Designing a minibinder against peptide-methionine (R)-S-oxide reductase

The starting design was a 69-residue helical minibinder that lay against peptide-methionine (R)-S-oxide reductase, mostly on the enzyme's loops. Nothing was tested at the bench; all structures and effects on binding were model predictions.

Target: MSPSLDSSPSSLPAVFPGARPEEEWRALLNEEQYRILRQKGTEKPFANRYDKHYSTHGTYNCAACDKPLYRADQKFKSSCGWPAYYDSIQGAVTRLRDPRFPDSPASEIVCANCGGHLGHVFAGEGFPTPTNQRHCVNSVSIRFEDGGLERD

Starting binder: NEMRELLKLFKKLLKEYPEKATPELRMAFNDFRIWVAEYLEYGDDDEYDKKVYEYYKKEYEKFKKKLEQ

Here is the predicted structure of the unmutated complex.
Amino acid sequence: MSPSLDSSPSSLPAVFPGARPEEEWRALLNEEQYRILRQKGTEKPFANRYDKHYSTHGTYNCAACDKPLYRADQKFKSSCGWPAYYDSIQGAVTRLRDPRFPDSPASEIVCANCGGHLGHVFAGEGFPTPTNQRHCVNSVSIRFEDGGLERD
Amino acid sequence: NEMRELLKLFKKLLKEYPEKATPELRMAFNDFRIWVAEYLEYGDDDEYDKKVYEYYKKEYEKFKKKLEQ
């Protein structure tokens, strides 16, 4: 009995509730953020902000639209040089088919609200995580929020 | 170019000996494939590109050496 295919990548155009004209994104994002989030760039490994950043609480939010994407407890240690997560907050991330890799288990991942490029997800690598998946995410695409649910 | 050649060699070994690969090795191959695809569009920093290449070359050599035992 196979797992559900609900999280399978889609080749259909995605609809993003927080979509904006690209001119507005250029005004809101710095040059590197725009290159990665809007133009599907990839940051350099091993020297980025969140590669070796870990917390017991909080979330990693979309740097563009502030949507919470990953809980801190979904991050796991890998040696890949980018922050890695074994799952996302439900509904936060959309998987898109990447035609450059038709023979690969990799899918592009984007923010479900604004469509900002996050990186790629890989299945079946064999890490001892609940999902056997690795969301490999550009640090520039996210911003950590340290438990902002506490108001007092 | 050297990155594409290394990627081909890496892929060949993984295809022939999939049961011998570790999660770290599968991760290295997956990340390397993405990076090589992106290299032609954004590869304008030779120093960092060389460091990235050397990292993946070391992972390939580890795999190859393990198979020779």

The binder's second helix made most of the contacts. Its Met27 lay among the target's Ser78, Cys80, Phe127 and Arg134, its Asp31 formed a salt bridge with Arg134, and its Ile34 touched Phe101, His120 and Phe122. The third helix covered target residues Lys44 to Phe46. Each round mutated the best design so far, the incumbent, and was judged against it.

After p.Pro23Gln + p.Ala37Val + p.Tyr48Phe in round 1, the binder showed a predicted loss in affinity. Gln23 added contact with target Glu125, Val37 reached target Arg100, and Phe48 stayed on target Lys44. However, binder Lys11 lost its salt bridge to target Asp103, and contacts with the target's Phe127 and Phe46 thinned.

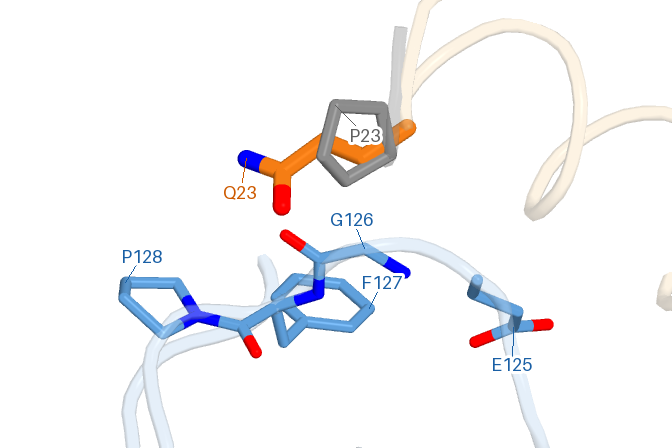
Mutation p.Pro23Gln beside target Glu125, Gly126 and Phe127, with the old side chain gray, the new one orange and target residues blue. Each close-up shows one of several predicted models, with close polar atoms joined by dashes; only those that persist from model to model count as bonds in the text.

Once p.Arg26Phe + p.Asp31Tyr was in the sequence in round 2, computed affinity was far lower, and the model could not place the binder reliably. Arg26 had hydrogen-bonded to the backbone of target Glu125, and Asp31 had paired with target Arg134. Uncharged rings probably substituted poorly for these polar partners.

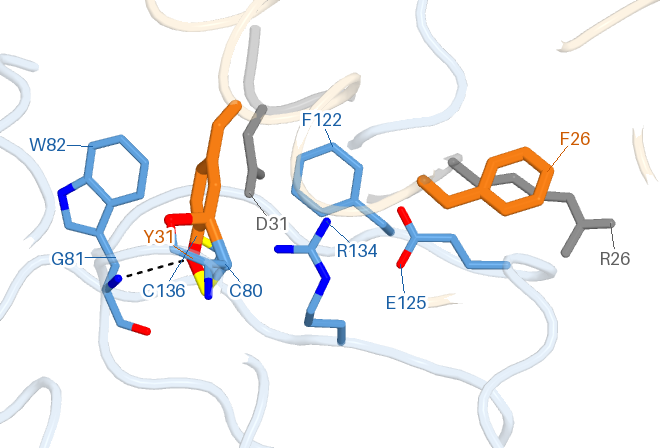
Mutations p.Asp31Tyr and p.Arg26Phe near target Trp82, Glu125 and Arg134.

In round 3, predicted binding by the p.Glu19Lys + p.Ala37His variant surpassed that of the incumbent, which it replaced. Position 19, in a loop, made no lasting contact either way. His37 met target Phe101 as alanine had, perhaps offering it more surface. Yet the binder's Lys11 and Glu38 lost salt bridges to target Asp103 and Arg100, so the contacts left the gain unexplained.

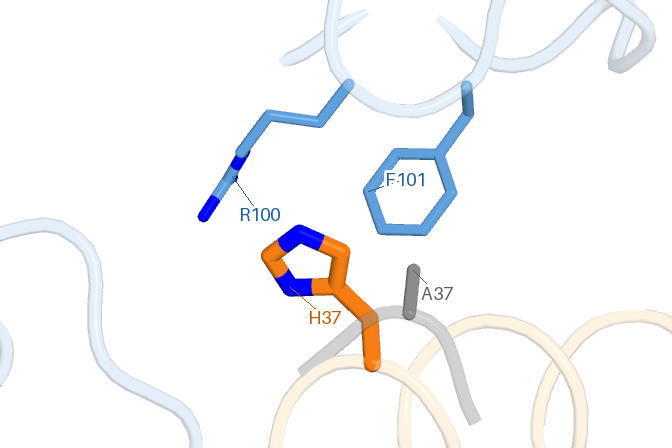
Mutation p.Ala37His beside target Arg100 and Phe101.

With p.Met27Tyr + p.Arg33Ala + p.Tyr56Leu introduced in round 4, modelled affinity fell steeply and the pose became uncertain. Tyrosine may have been too bulky for the niche of Met27. Alanine also removed the arginine that had touched target Phe101 and hydrogen-bonded to Ser104, while Tyr56 had only grazed target Trp82.

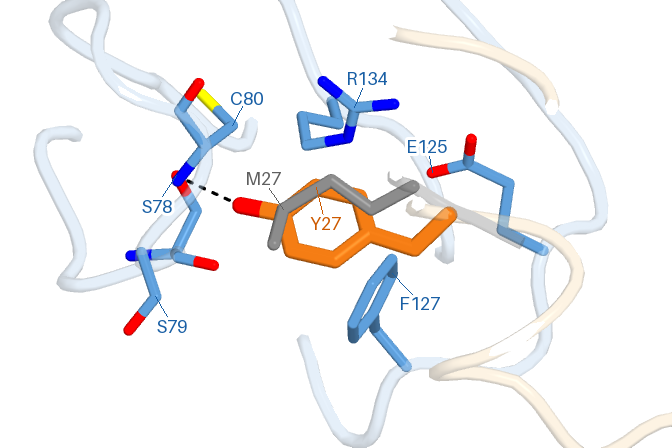
Mutation p.Met27Tyr among target Ser78, Cys80, Phe127 and Arg134.

In round 5, p.Arg26Tyr + p.Met27Ser + p.Glu38Ala rendered the binder about equally potent in prediction, and the incumbent stayed. Tyr26 touched target Glu125 without the hydrogen bond, and Ser27 retained only target Phe127. Ala38 still met target Thr42 but gave up a hydrogen bond to its backbone and a salt bridge to target Arg35. These losses were either cheap or offset one another.

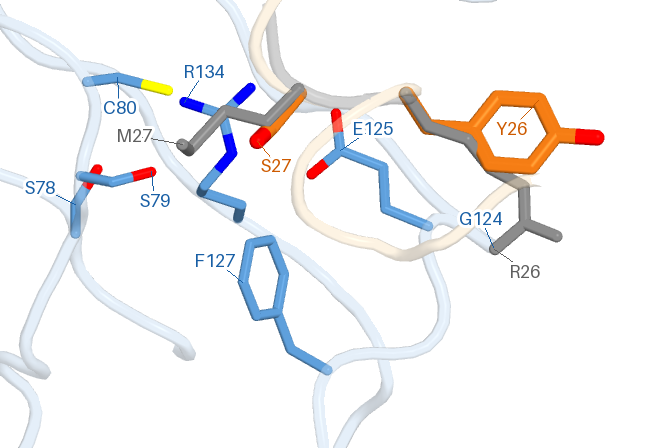
Mutations p.Met27Ser and p.Arg26Tyr near target Cys80, Glu125 and Phe127.

Under p.Met27Phe + p.Asn30Leu + p.Tyr48Met in round 6, predicted affinity moved sharply downward, and no dependable pose emerged. Position 27 again received a rigid ring. Leucine could not supply the hydrogen bond from Asn30 to target Glu125, and methionine displaced a tyrosine that had bonded to the backbone of target Pro45.

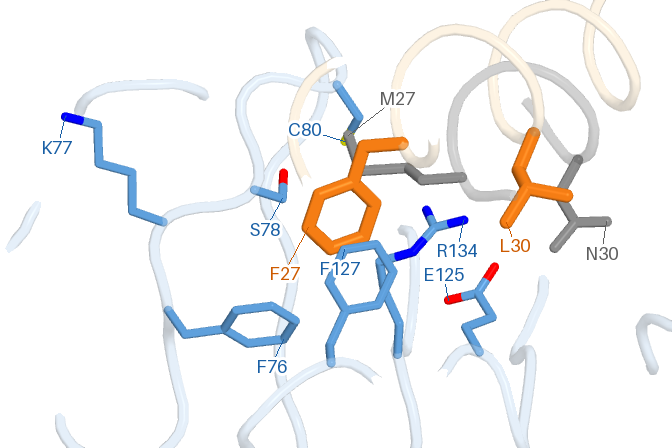
Mutations p.Met27Phe and p.Asn30Leu near target Cys80, Glu125 and Phe127.

After p.Arg26Phe + p.Asp31Glu + p.Tyr48Gly in round 7, the binder showed a large computed loss in affinity. Glu31 kept the bridge to target Arg134 and also reached Cys80 and Cys136, and binder Asp49 paired with target Lys44. But Phe26 lost the hydrogen bond to target Glu125, while Gly48 left target Pro45, hardly reached Lys44, and may have loosened its own helix.

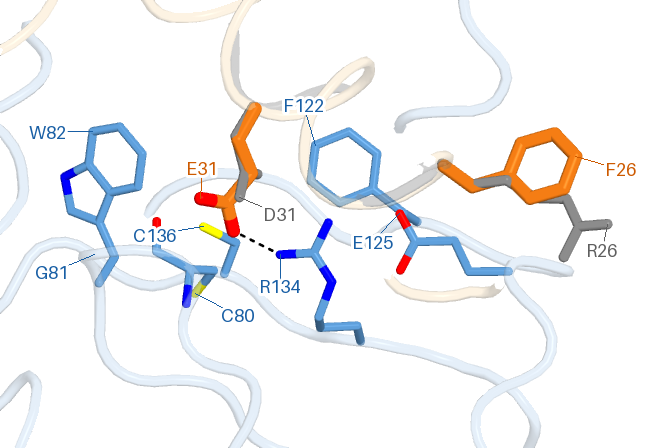
Mutations p.Asp31Glu and p.Arg26Phe near target Trp82, Glu125 and Arg134.

Once p.Asn30Asp + p.Asp31Ala + p.Glu38Lys was in place in round 8, expected affinity was much lower, with no trustworthy pose. Charge offered a plausible reason: Asp30 would face the target's acidic Glu125, Ala31 could not pair with its Arg134, and Lys38 would put a positive charge near its Arg35.

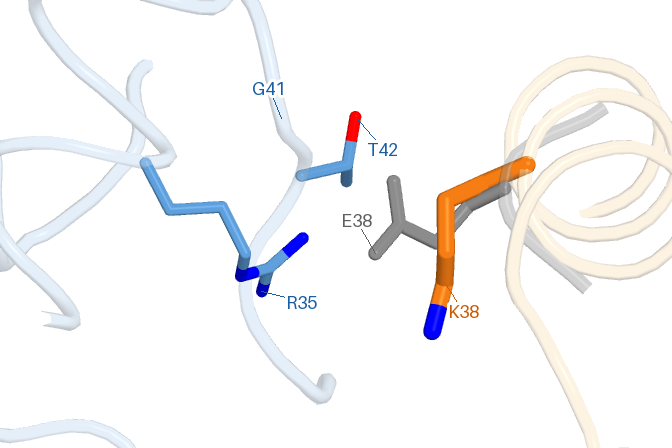
Mutation p.Glu38Lys, laid onto the earlier design's pose, near target Arg35 and Thr42.

In round 9, modelled binding by the p.Met27Gln + p.Asp31Tyr + p.Glu38His variant trailed far behind the incumbent's, and its placement was unresolved. The salt bridges to target Arg134 and Arg35 both lost their acids, and a polar amide replaced the methionine. Since round 5 had tolerated changes at 27 and 38, suspicion fell mainly on Tyr31.

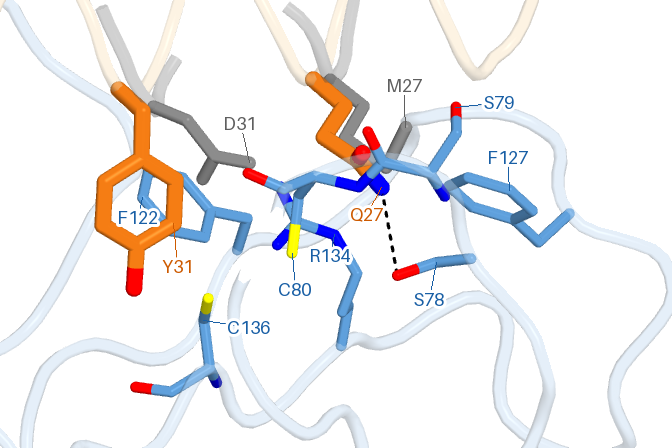
Mutations p.Met27Gln and p.Asp31Tyr near target Cys80, Phe127 and Arg134.

With p.Pro23Ala + p.Phe32Tyr + p.Glu38Ala introduced in round 10, predicted affinity rose, giving a new incumbent. Ala23 kept target Gly126 and Phe127 but released Glu125, and position 32 had no stable contact before or after. Ala38 again traded its polar bonds for simple contact with target Thr42. Binder Asp49 gained a bridge to target Lys44 as binder Trp35 left that residue. Small, helix-favoring alanines may have helped, though no mutation was isolated.

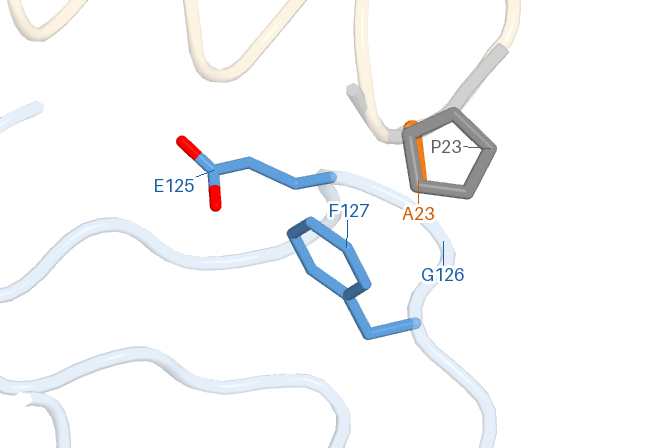
Mutation p.Pro23Ala beside target Glu125, Gly126 and Phe127.

In round 11, p.Arg33Lys + p.Ile34Val + p.Ala38Ile rendered the binder far less potent in the model. Lys33 only brushed target Phe101 and Ser104, losing the hydrogen bond. The shorter Val34 kept Phe101 but exchanged target His120 for Phe122, and Ile38 scarcely met target Thr42. Chemically conservative swaps had apparently contributed to a looser fit.

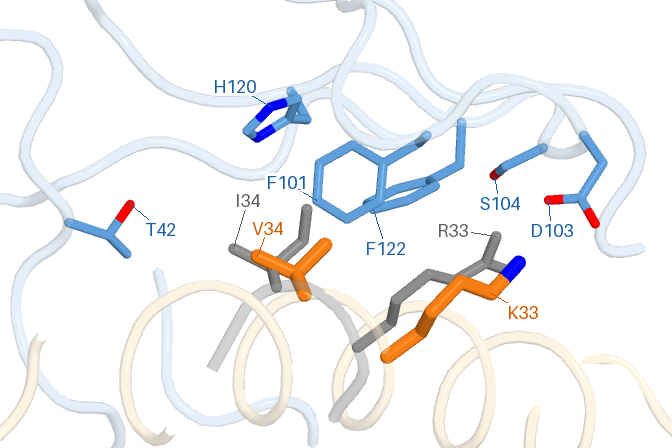
Mutations p.Ile34Val and p.Arg33Lys near target Phe101, Ser104, His120 and Phe122.

Under p.Glu24Ser + p.Asp31Asn in round 12, computed affinity moved downward. Position 24 remained marginal to target Phe127. Asn31 kept target Trp82 and hydrogen-bonded to Arg134 and the Cys80 backbone, while binder Asp46 gained a bridge to target Lys44. The decline despite these bonds suggested that negative charge mattered at position 31.

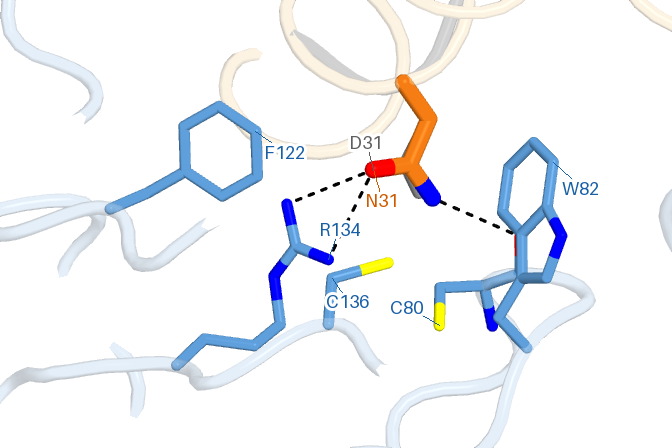
Mutation p.Asp31Asn among target Cys80, Trp82 and Arg134.

After p.Ala23Ile + p.Asp49Asn + p.Val52Asn in round 13, the binder showed a large predicted loss in affinity. Ile23 added contact with target Glu125, but neutral Asn49 lost the bridge to target Lys44. Polar Asn52 largely withdrew from target Pro45, and binder Tyr48 lost its bond to that residue's backbone. The third helix seemed to have lost its grip.

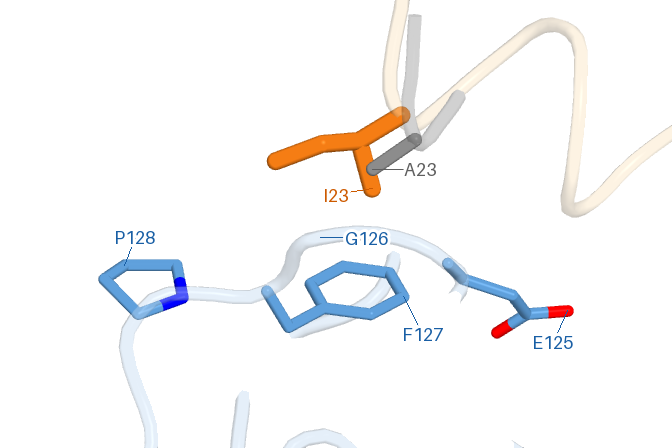
Mutation p.Ala23Ile beside target Glu125, Gly126 and Phe127.

Once p.Ala23Val + p.Asp46Leu + p.Tyr55Ile was present in round 14, modelled affinity was lower. Leu46 lost a faint contact with target Lys44, and Ile55 stayed on target Phe46. Val23 reached target Glu125, as glutamine and isoleucine had in other declining variants, hinting that this loop preferred a small neighbor.

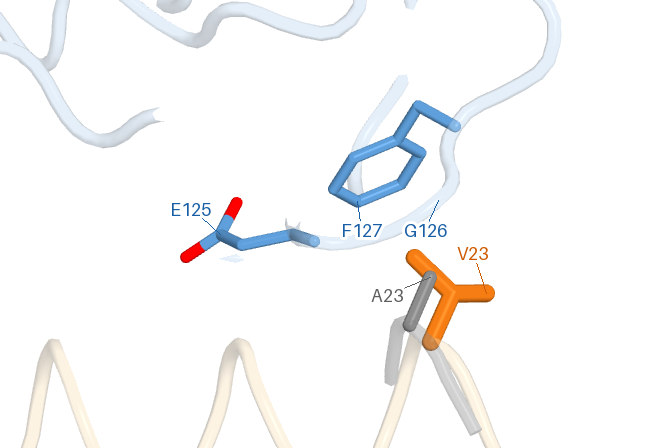
Mutation p.Ala23Val beside target Glu125, Gly126 and Phe127.

In round 15, predicted binding by the p.Phe29Lys + p.Arg33Leu + p.Tyr55Lys variant exceeded the incumbent's, and it was carried forward. Position 29 made no persistent contact in either form. Leu33 gave up target Ser104 but kept Phe101, whose ring plausibly suited leucine better than alanine or the charged residues. Lys55 still lay on target Phe46, now joined by binder Tyr56.

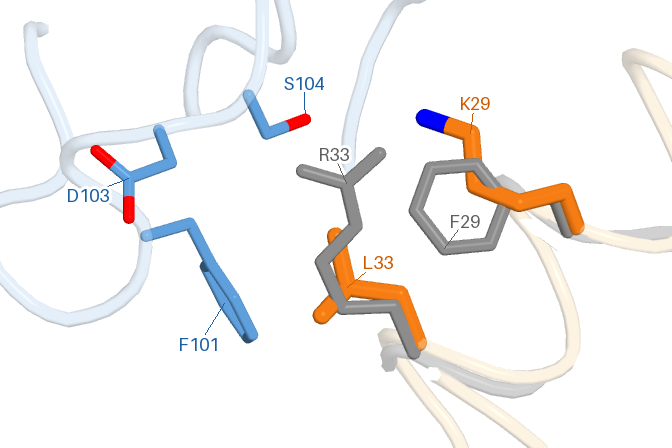
Mutations p.Arg33Leu and p.Phe29Lys near target Phe101, Asp103 and Ser104.

With p.Met27Leu + p.Ile34Asn + p.Tyr48Val introduced in round 16, expected affinity fell heavily, and the binder found no convincing position. Asparagine brought polarity to the aromatic patch of target Phe101, His120 and Phe122. Valine could not reproduce the hydrogen bond from Tyr48 to target Pro45, and branched leucine may have fitted worse than flexible methionine.

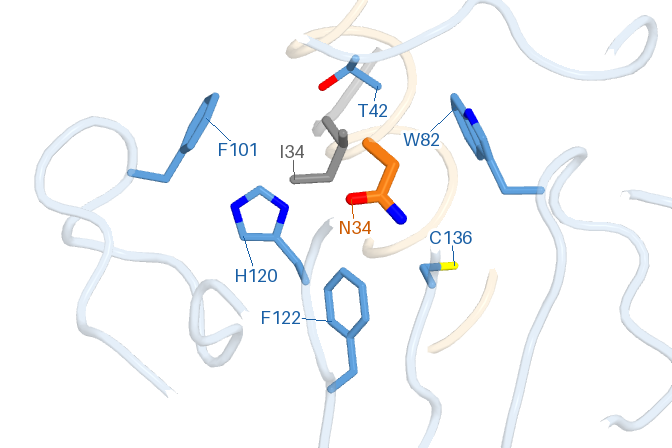
Mutation p.Ile34Asn among target Phe101, His120 and Phe122.

In round 17, p.Arg26Tyr + p.Tyr42Phe + p.Asp49Trp rendered the binder much less potent in prediction. Tyr26 lost the hydrogen bond to target Glu125, a change tolerated in round 5, and Phe42 stayed on target Arg35. Trp49 abandoned target Lys44, and the binder's Tyr48, Val52 and Tyr56 lost interactions with target Pro45 and Phe46. Although binder Trp35 gained target Trp82, the weakened third helix was the likeliest cause.

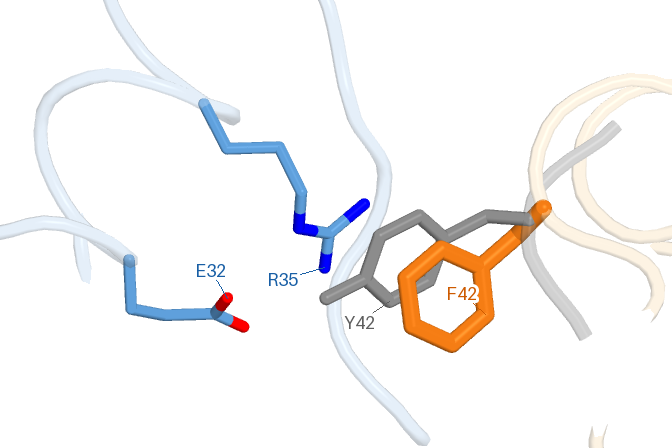
Mutation p.Tyr42Phe beside target Glu32 and Arg35.

The best design overall came from round 15 and also carried the mutations of rounds 3 and 10. It had a confidently modelled interface and was predicted to bind far better than the start.

Final binder: NEMRELLKLFKKLLKEYPKKATAELRMAKNDYLIWVHAYLEYGDDDEYDKKVYEKYKKEYEKFKKKLEQ

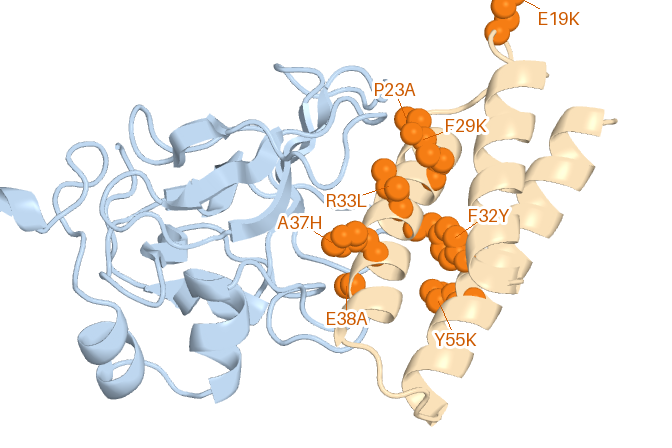
The final complex, with the target pale blue, the binder pale orange and side chains differing from the start as orange spheres.

Mutations always came in groups, so each preference remained an inference. On the second helix, the predictions favored Asp31 opposite target Arg134, and hydrophobic Leu33 and Ile34, along with His37, around target Phe101. They favored small alanines at 23 and 38, facing target Gly126 and Thr42. Flexible Met27 suited the niche by target Cys80 and Phe127, though serine was tolerated, and Arg26 and Asn30 supplied hydrogen bonds to target Glu125.

On the third helix, the predictions favored Tyr48 bonded to the backbone of target Pro45, nonpolar Val52 against that proline, and acidic Asp49 opposite target Lys44. They argued against rings at 27, bulk at 23 or 38, polarity at 34 or 52, and replacing Asp31, Tyr48 or Asp49.